The starting design is an antibody Fv that sits against the S4 RNA-binding domain of RluF, a dual-specificity RNA pseudouridine synthase from Escherichia coli O157:H7.

Target sequence: VRLNKYISESGICSRREADRYIEQGNVFLNGKRATIGDQVKPGDVVKVNGQLIEPREAEDLVLIAL

Starting design: VH: QVQLVQSGAEVKKPGASVKVSCKAFGYTFTTYLMHWVRQAPGQGLEWVGWINPYSGTTNYAQKFQGRVTMTRDTSISTAYMELSRLRSDDTAVYYCARGSGDIDEMAIWGQGTMVTVSS VL: DIQMTQSPSSVSASVGDRVTIACRASESINKMVNWYQQRPGKAPQLLIYAASNLLSGVPSRFSGSGSGTDFTLTINSLQPEDFATYYCQQDLRDPYTFGGGTKLEIK

The two are predicted to dock like this:
């Protein structure tokens, strides 16, 4: 999944805000500074401003999608 | 080939400041966070903070807030940590360390810089 | 702040023994735990990241496990070079706190 979508779907910000964090150099993917267009795979570690971005529980994601 | 080389040992009096340098080799300096960790003699490891070498953004442990300043000079791939208003319990080895990766990366530590604060 | 409580603070063991070191977080930290080895007079060295992943070049006798709040480092068949101090660390969020350390000594 695209990094900006991954970040926004965690609930911390919008997709536009996620792209801004990435452009500012504040997003790290597996310990490396991320760039726009990066992809997130299962098991990847994403941090924004030093904080882990966790996927929502499946039940929470289903409710949001409703 | 990837390594972090720190400045030499320092002896300071209480109330003074110290600035430790950490020069990075063998990788793109702005790609990873740079952490600072200290260890008092005979004691455990204590995280001091990190600097983002790309943006210059910093984050410090609360106990050091107001006394520590982390900076970098990207033109020479060097990070710095300055600690002010030194007291005897600041005596420690200060390490820089590149943030740990989880795939195909090794966490890289500098050799440490002994800072001794004594009257 | 997330506190990391490490136990035991020291352990005496012989070459060939199996040793298990525990680390407990004060709140759930997912799998965001790293383990370091520090030999006397040396900088720490990363062994394990994300609770269970061995860094390239680390001997397979080392293993890590756990999720949530309870984590372990296990060393199978201790070798002479394994006598050192071991630290856990959380890197979920700042400040990235360390456990108090476990000194592994020869019996």
């Amino acid at each position: 999944v695209r990094l900006n979508k991954y970040i926004s779907e965690s609930g911390i910000c919008s997709r536009r805000e996620a792209d801004r964090y990435i452009e500012q150099g504040n997003v790290f993917l597996n310990g490396k500074r991320a760039t726009i267009g990066d992809q997130v795979k299962p098991g990847d570690v994403v941090k924004v401003n030093g904080q882990l971005i966790e996927p929502r529980e499946a039940e929470d994601l289903v409710l949001i999608a409703l | 080939q990837v390594q972090l080389v720190q400045s030499g040992a320092e002896v300071k009096k209480p109330g003074a400041s110290v600035k430790v340098s950490c020069k990075a080799f063998g990788y793109t300096f702005t790609t990873y966070l740079m952490h600072w960790v200290r260890q008092a003699p005979g004691q455990g490891l204590e995280w001091v903070g990190w600097i983002n070498p790309y943006s210059g953004t910093t984050n410090y442990a609360q106990k050091f807030q107001g006394r520590v300043t982390m900076t970098r000079d990207t033109s020479i791939s060097t990070a710095y940590m300055e600690l002010s208003r030194l007291r005897s319990d600041d005596t420690a080895v200060y390490y820089c360390a590149r943030g740990s990766g989880d795939i195909d990366e090794m966490a890289i530590w500098g050799q440490g810089t002994m800072v001794t604060v004594s009257s | 702040d997330i506190q990391m409580t490490q136990s035991p603070s020291s352990v005496s063991a012989s070459v060939g023994d199996r040793v298990t070191i525990a680390c407990r977080a004060s709140e759930s930290i997912n799998k965001m735990v790293n383990w370091y080895q520090q030999r006397p007079g040396k900088a720490p060295q990363l062994l394990i990241y994300a609770a269970s992943n061995l860094l390239s070049g680390v001997p397979s006798r080392f293993s890590g496990s756990g999720s949530g709040t309870d984590f372990t480092l296990t060393i199978n068949s201790l070798q002479p070079e394994d006598f050192a101090t071991y630290y856990c660390q959380q890197d979920l969020r700042d400040p990235y706190t360390f456990g108090g350390g476990t000194k592994l000594e020869i019996k």

Residues are numbered sequentially along each chain, not by an antibody scheme. Heavy CDR-H1 and CDR-H2 cover the target from Gln24 to Arg33, while light CDR-L3 meets target Lys47 and the loop from Gly50 to Leu52. All structures and binding changes described here are computed predictions, not laboratory measurements.

## Light position 30

What does light Asn30Arg do in CDR-L1?

Result: Predicted binding is stronger, and this becomes the best design so far. The asparagine only grazes target Leu52 and Glu54, whereas arginine lies against both and forms a salt bridge with Glu54. Light Tyr96 also gains a hydrogen bond to target Lys47. A long, positive side chain probably suits this acidic spot.

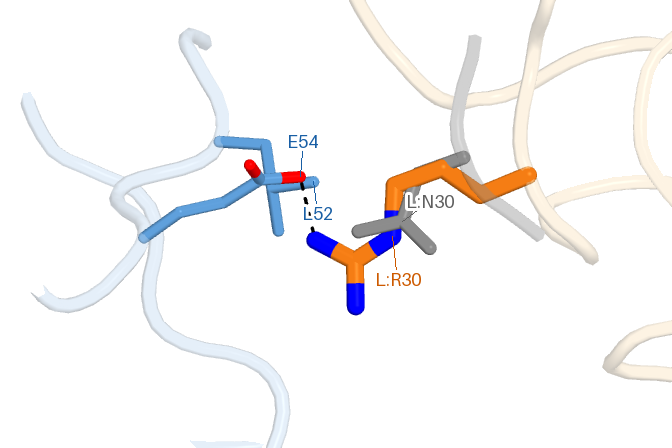
Light Asn30Arg, with the old side chain in gray, the new one in orange, and target Leu52 and Glu54 in blue. Throughout, dashed lines are the polar contacts of just the one model drawn; the text follows the consensus of the predictions, so the two can differ.

## Heavy position 55

How does heavy Ser55Asn fare in CDR-H2?

Result: The variant scores above the best design so far and replaces it. Serine hardly reaches target Gln24 and Asn26. Asparagine hydrogen-bonds to the Gln24 backbone and to Asn26, so its longer amide seems to span a gap that serine leaves open.

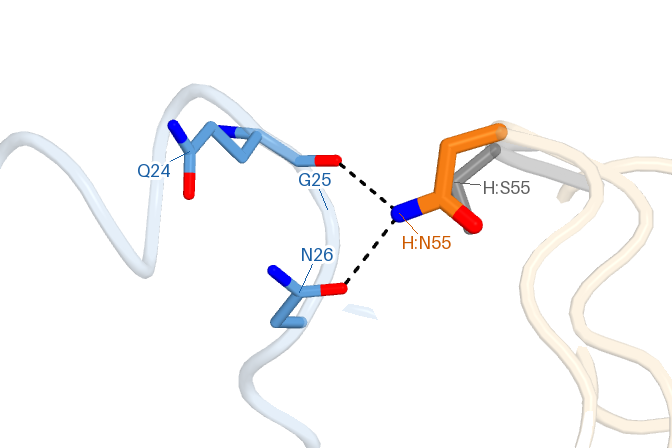
Heavy Ser55Asn beside target Gln24, Gly25 and Asn26.

## Light position 94

What happens when light Asp94Asn removes a charge from CDR-L3?

Result: The modelled interaction gets stronger, and the swap is kept. Aspartate only brushes target Asn49 and Gly50, while asparagine hydrogen-bonds to the Asn49 backbone, plausibly because its amide can donate a hydrogen. Elsewhere, heavy Trp50 settles against target Gly50, and light Met32 loses contact with target Val45.

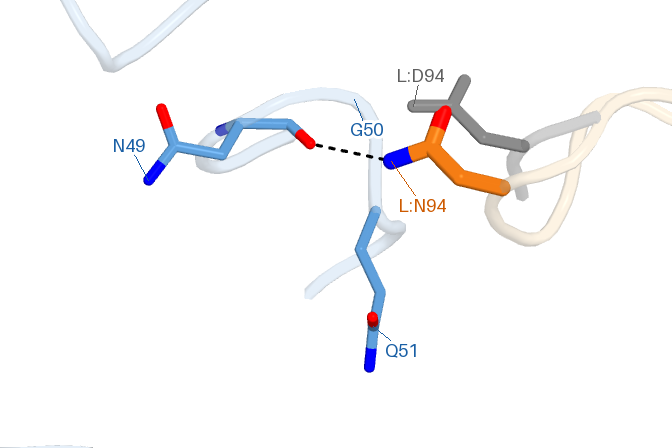
Light Asp94Asn with target Asn49, Gly50 and Gln51.

## Heavy position 54

What is the effect of heavy Tyr54Phe, which takes a hydroxyl out of CDR-H2?

Result: Predicted binding is about the same, so tyrosine stays. Both rings rest on target Gln24, Gly25 and Arg33, suggesting that the hydroxyl adds little.

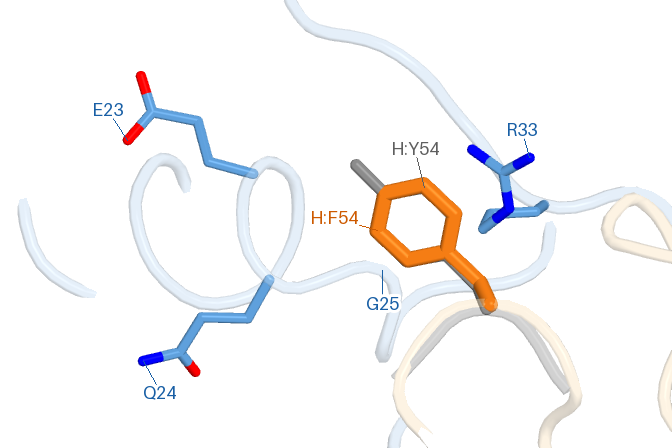
Heavy Tyr54Phe with target Glu23, Gln24, Gly25 and Arg33.

## Heavy 55 and 101, light 93

How do heavy Asn55Ser/Gly101Glu and light Arg93Gln perform together?

Result: The combination is predicted to weaken binding and is dropped. Serine gives up the hydrogen bonds to target Gln24 and Asn26, and glutamine only skims target Gln51, where arginine lies close. Glutamate in CDR-H3, like the glycine before it, makes little contact. The earlier Ser55Asn result suggests that reversing it contributes, but the other swaps may cost something too.

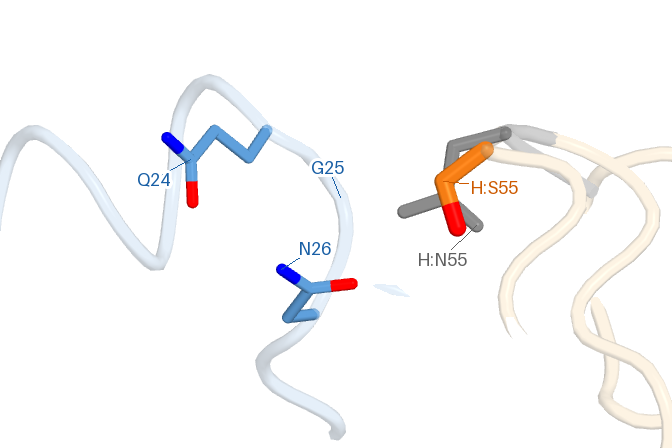
Heavy Asn55Ser near target Gln24, Gly25 and Asn26.

## Heavy position 52

What follows from heavy Asn52His in CDR-H2?

Result: Predicted binding is far weaker, and asparagine is retained. It hydrogen-bonds to the backbone of target Gly25 and lies against Phe28. With histidine, the Fv adopts a different pose, in which the ring touches and hydrogen-bonds to target Asn49. The bulkier side chain may not fit the original site.

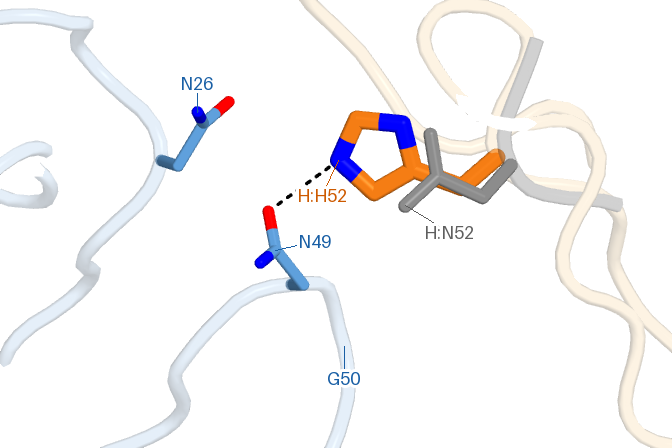
Heavy Asn52His with target Asn26, Asn49 and Gly50, the old binder overlaid on the new pose.

## A charge at heavy 54

How does the target respond to heavy Tyr54Glu?

Result: This variant scores below the best design so far and is set aside. Glutamate keeps contact with target Arg33 and adds a salt bridge to it, but no longer covers Gln24 and Gly25. Heavy Trp50 also loses its contact with target Gly50. The charge pair apparently cannot make up for the ring's broad surface.

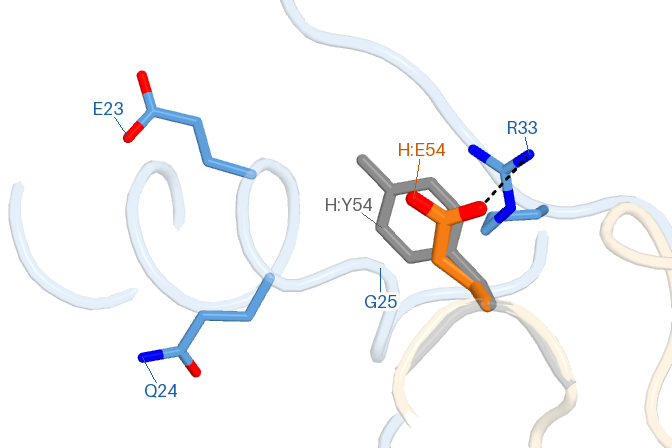
Heavy Tyr54Glu with target Glu23, Gln24, Gly25 and Arg33.

## Heavy position 31

What does heavy Thr31Ile do in CDR-H1?

Result: The modelled interaction is essentially unchanged, and threonine stays. Isoleucine loses threonine's contact with target Lys32 but preserves the backbone-to-backbone hydrogen bond with Arg33. That bond needs no particular side chain, which may explain the tolerance.

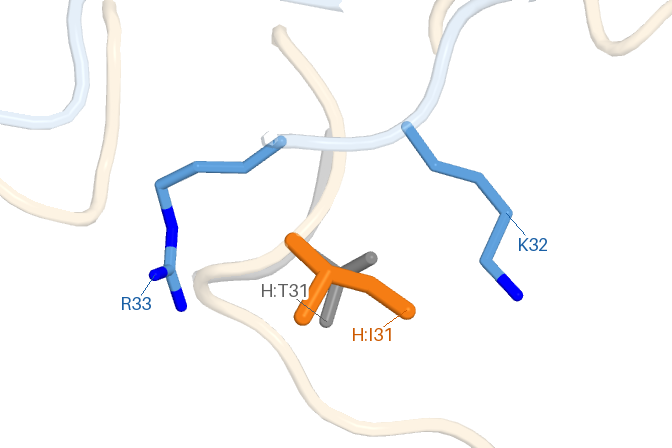
Heavy Thr31Ile beside target Lys32 and Arg33.

## Light 29, 30 and 94

How does light Ile29Val/Arg30Lys/Asn94Pro compare?

Result: The set is predicted to strengthen binding, and all three swaps carry forward. Position 29 has no lasting target contact before or after. Lysine keeps the salt bridge to target Glu54 with less close contact than arginine, and proline trades the hydrogen bond to target Asn49 for a seat against Gly50. Heavy Trp50 loses contact with target Gly50, and light Tyr96 loses its hydrogen bond to target Lys47. These contacts do not readily explain the gain. Proline might stiffen CDR-L3, but no single swap can be credited.

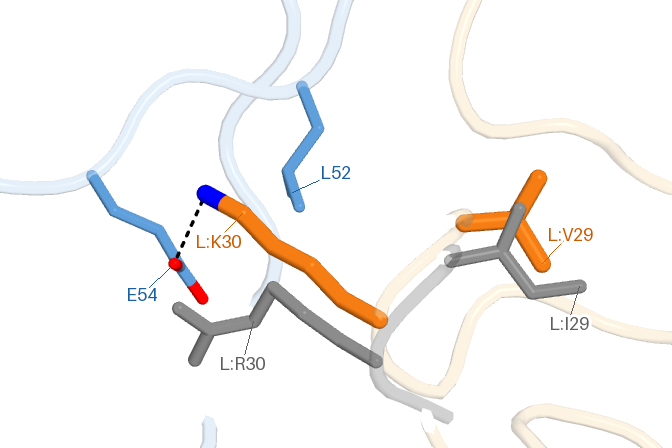
Light Arg30Lys and Ile29Val with target Leu52 and Glu54.

## Heavy position 102

What comes of lengthening a CDR-H3 side chain with heavy Asp102Glu?

Result: The variant scores level with the best design so far and is not adopted. Aspartate sits at the edge of contact with target Asn30 and Lys32. With glutamate, a backbone-to-backbone hydrogen bond forms to Asn30, without evident benefit.

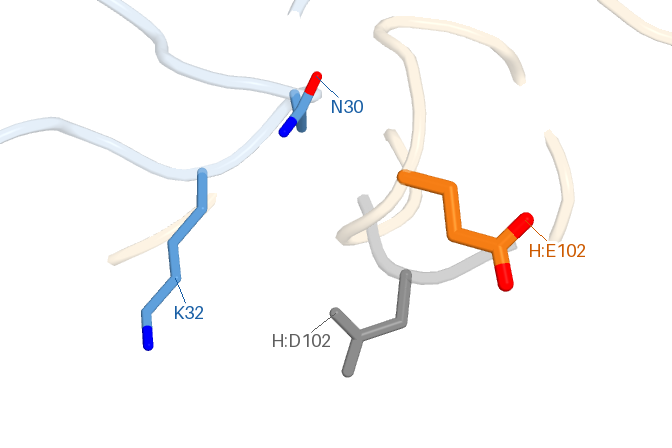
Heavy Asp102Glu near target Asn30 and Lys32.

## Heavy position 101

What happens with heavy Gly101Lys in the same loop?

Result: The modelled interaction gets much weaker, so glycine remains. Glycine lightly touches target Asn30, Gly31 and Lys32. With lysine, the Fv sits differently, and this position forms a backbone hydrogen bond with target Arg33. A long, positive side chain may be hard to accommodate so near target Lys32.

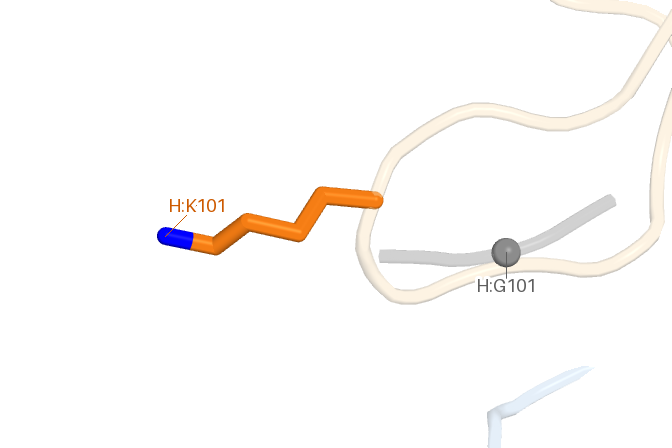
Heavy Gly101Lys, the old binder overlaid on the new pose, with no target residue near enough to draw.

## Heavy 32 and 55, light 30

What is the joint effect of heavy Tyr32Asn/Asn55Ser and light Lys30Ile?

Result: Predicted binding is weaker, and none of the swaps is kept. In an altered pose, heavy Asn32 hydrogen-bonds to target Arg33, replacing the tyrosine's contact with Lys32. Heavy Ser55 loses the bonds to target Gln24 and Asn26, and light Ile30 exchanges the Glu54 salt bridge for contact with target Gly43 and Val45. The lost polar links are a likely cause, though the effects cannot be separated.

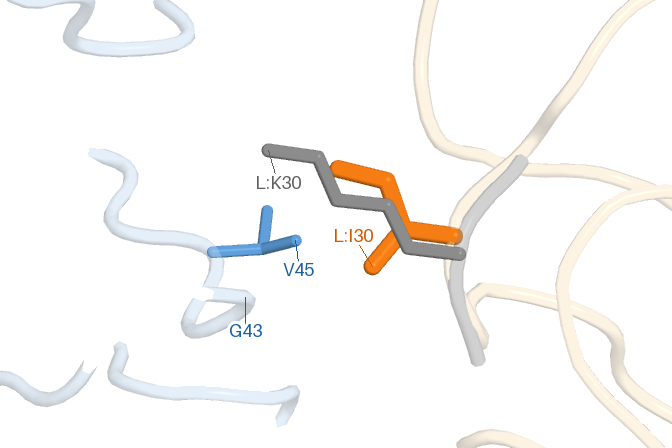
Light Lys30Ile with target Gly43 and Val45, the old binder overlaid on the new pose.

## Heavy 101, light 93 and 94

How does heavy Gly101Arg fare alongside light Arg93Leu/Pro94Arg?

Result: The variant scores far below the best design so far and is discarded. The Fv shifts, and heavy Arg101 makes a backbone hydrogen bond with target Arg33. Light Leu93 leaves target Gln51 and scarcely meets Leu52, while light Arg94 hydrogen-bonds to Gln51 in place of proline's contact with Gly50. The resemblance to Gly101Lys points toward position 101, but the light swaps may share the blame.

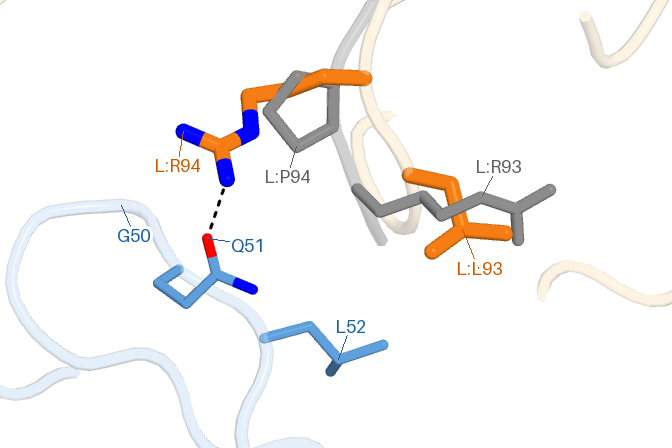
Light Pro94Arg and Arg93Leu with target Gly50, Gln51 and Leu52, the old binder overlaid on the new pose.

## Heavy 54 in a new background

What does heavy Tyr54Phe do now that the light chain has changed?

Result: Predicted binding again holds steady, and tyrosine is kept. Phenylalanine covers target Gln24, Gly25 and Arg33 just as tyrosine does, consistent with the ring doing the work.

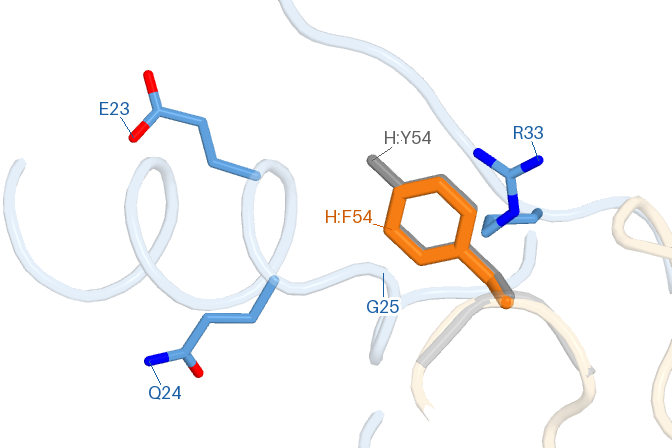
Heavy Tyr54Phe beside target Glu23, Gln24, Gly25 and Arg33.

## An aliphatic side chain at heavy 54

How does heavy Tyr54Leu compare?

Result: The swap is predicted to weaken binding and is not carried forward. Leucine still meets target Arg33 but loses Gln24 and Gly25, and heavy Thr30 loses a hydrogen bond to Arg33. Taken with phenylalanine and glutamate, this suggests that a flat aromatic ring suits the site better than hydrophobicity or charge alone.

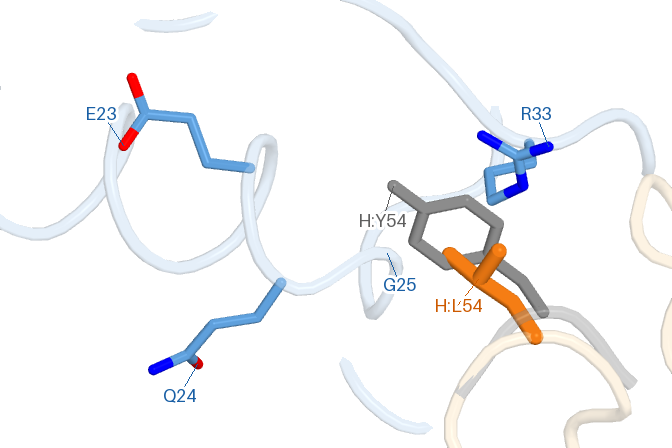
Heavy Tyr54Leu with target Glu23, Gln24, Gly25 and Arg33.

## The overall best design

The top-ranked design carries heavy Ser55Asn and light Ile29Val/Asn30Lys/Asp94Pro. Its predicted binding is far stronger than that of the starting design, and its interface is modelled with confidence.

Final design: VH: QVQLVQSGAEVKKPGASVKVSCKAFGYTFTTYLMHWVRQAPGQGLEWVGWINPYNGTTNYAQKFQGRVTMTRDTSISTAYMELSRLRSDDTAVYYCARGSGDIDEMAIWGQGTMVTVSS VL: DIQMTQSPSSVSASVGDRVTIACRASESVKKMVNWYQQRPGKAPQLLIYAASNLLSGVPSRFSGSGSGTDFTLTINSLQPEDFATYYCQQDLRPPYTFGGGTKLEIK

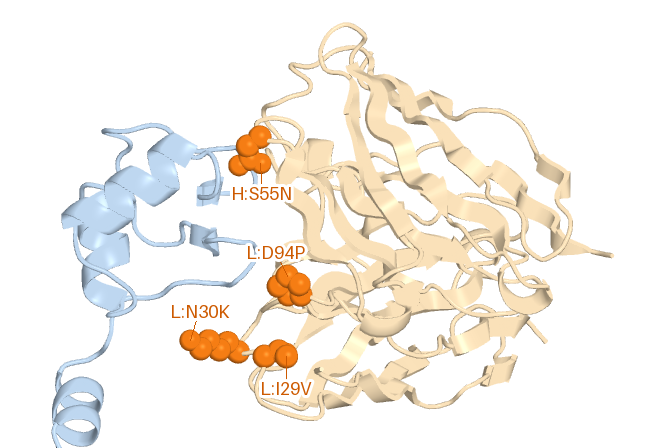
The whole final complex, with the target in pale blue, the binder in pale orange, and side chains that differ from the start as orange spheres.

## What does this target want from a binder?

On the heavy chain, the predictions favor an aromatic ring at 54, spread over target Gln24, Gly25 and Arg33, with asparagines at 52 and 55 hydrogen-bonding to the Gln24 to Asn26 stretch. Heavy Thr30 and the backbone of position 31, which accepts threonine or isoleucine, hold target Arg33. Heavy Tyr32 and Leu33 rest on target Lys32 and Phe28, respectively.

On the light chain, they favor a long, positive side chain at 30 to pair with target Glu54. At 94, asparagine scores above aspartate, and proline appears in the best combination. Light Asp91 forms a salt bridge with target Lys47, light Met32 and Leu92 meet target Leu52, and light Arg93 and Tyr96 contact target Gln51 and Gly50, though none of these binder positions is varied alone.

The predictions argue against histidine at heavy 52, a long positive side chain in place of heavy Gly101, serine at heavy 55, and giving up the ring at heavy 54, even in exchange for a salt bridge.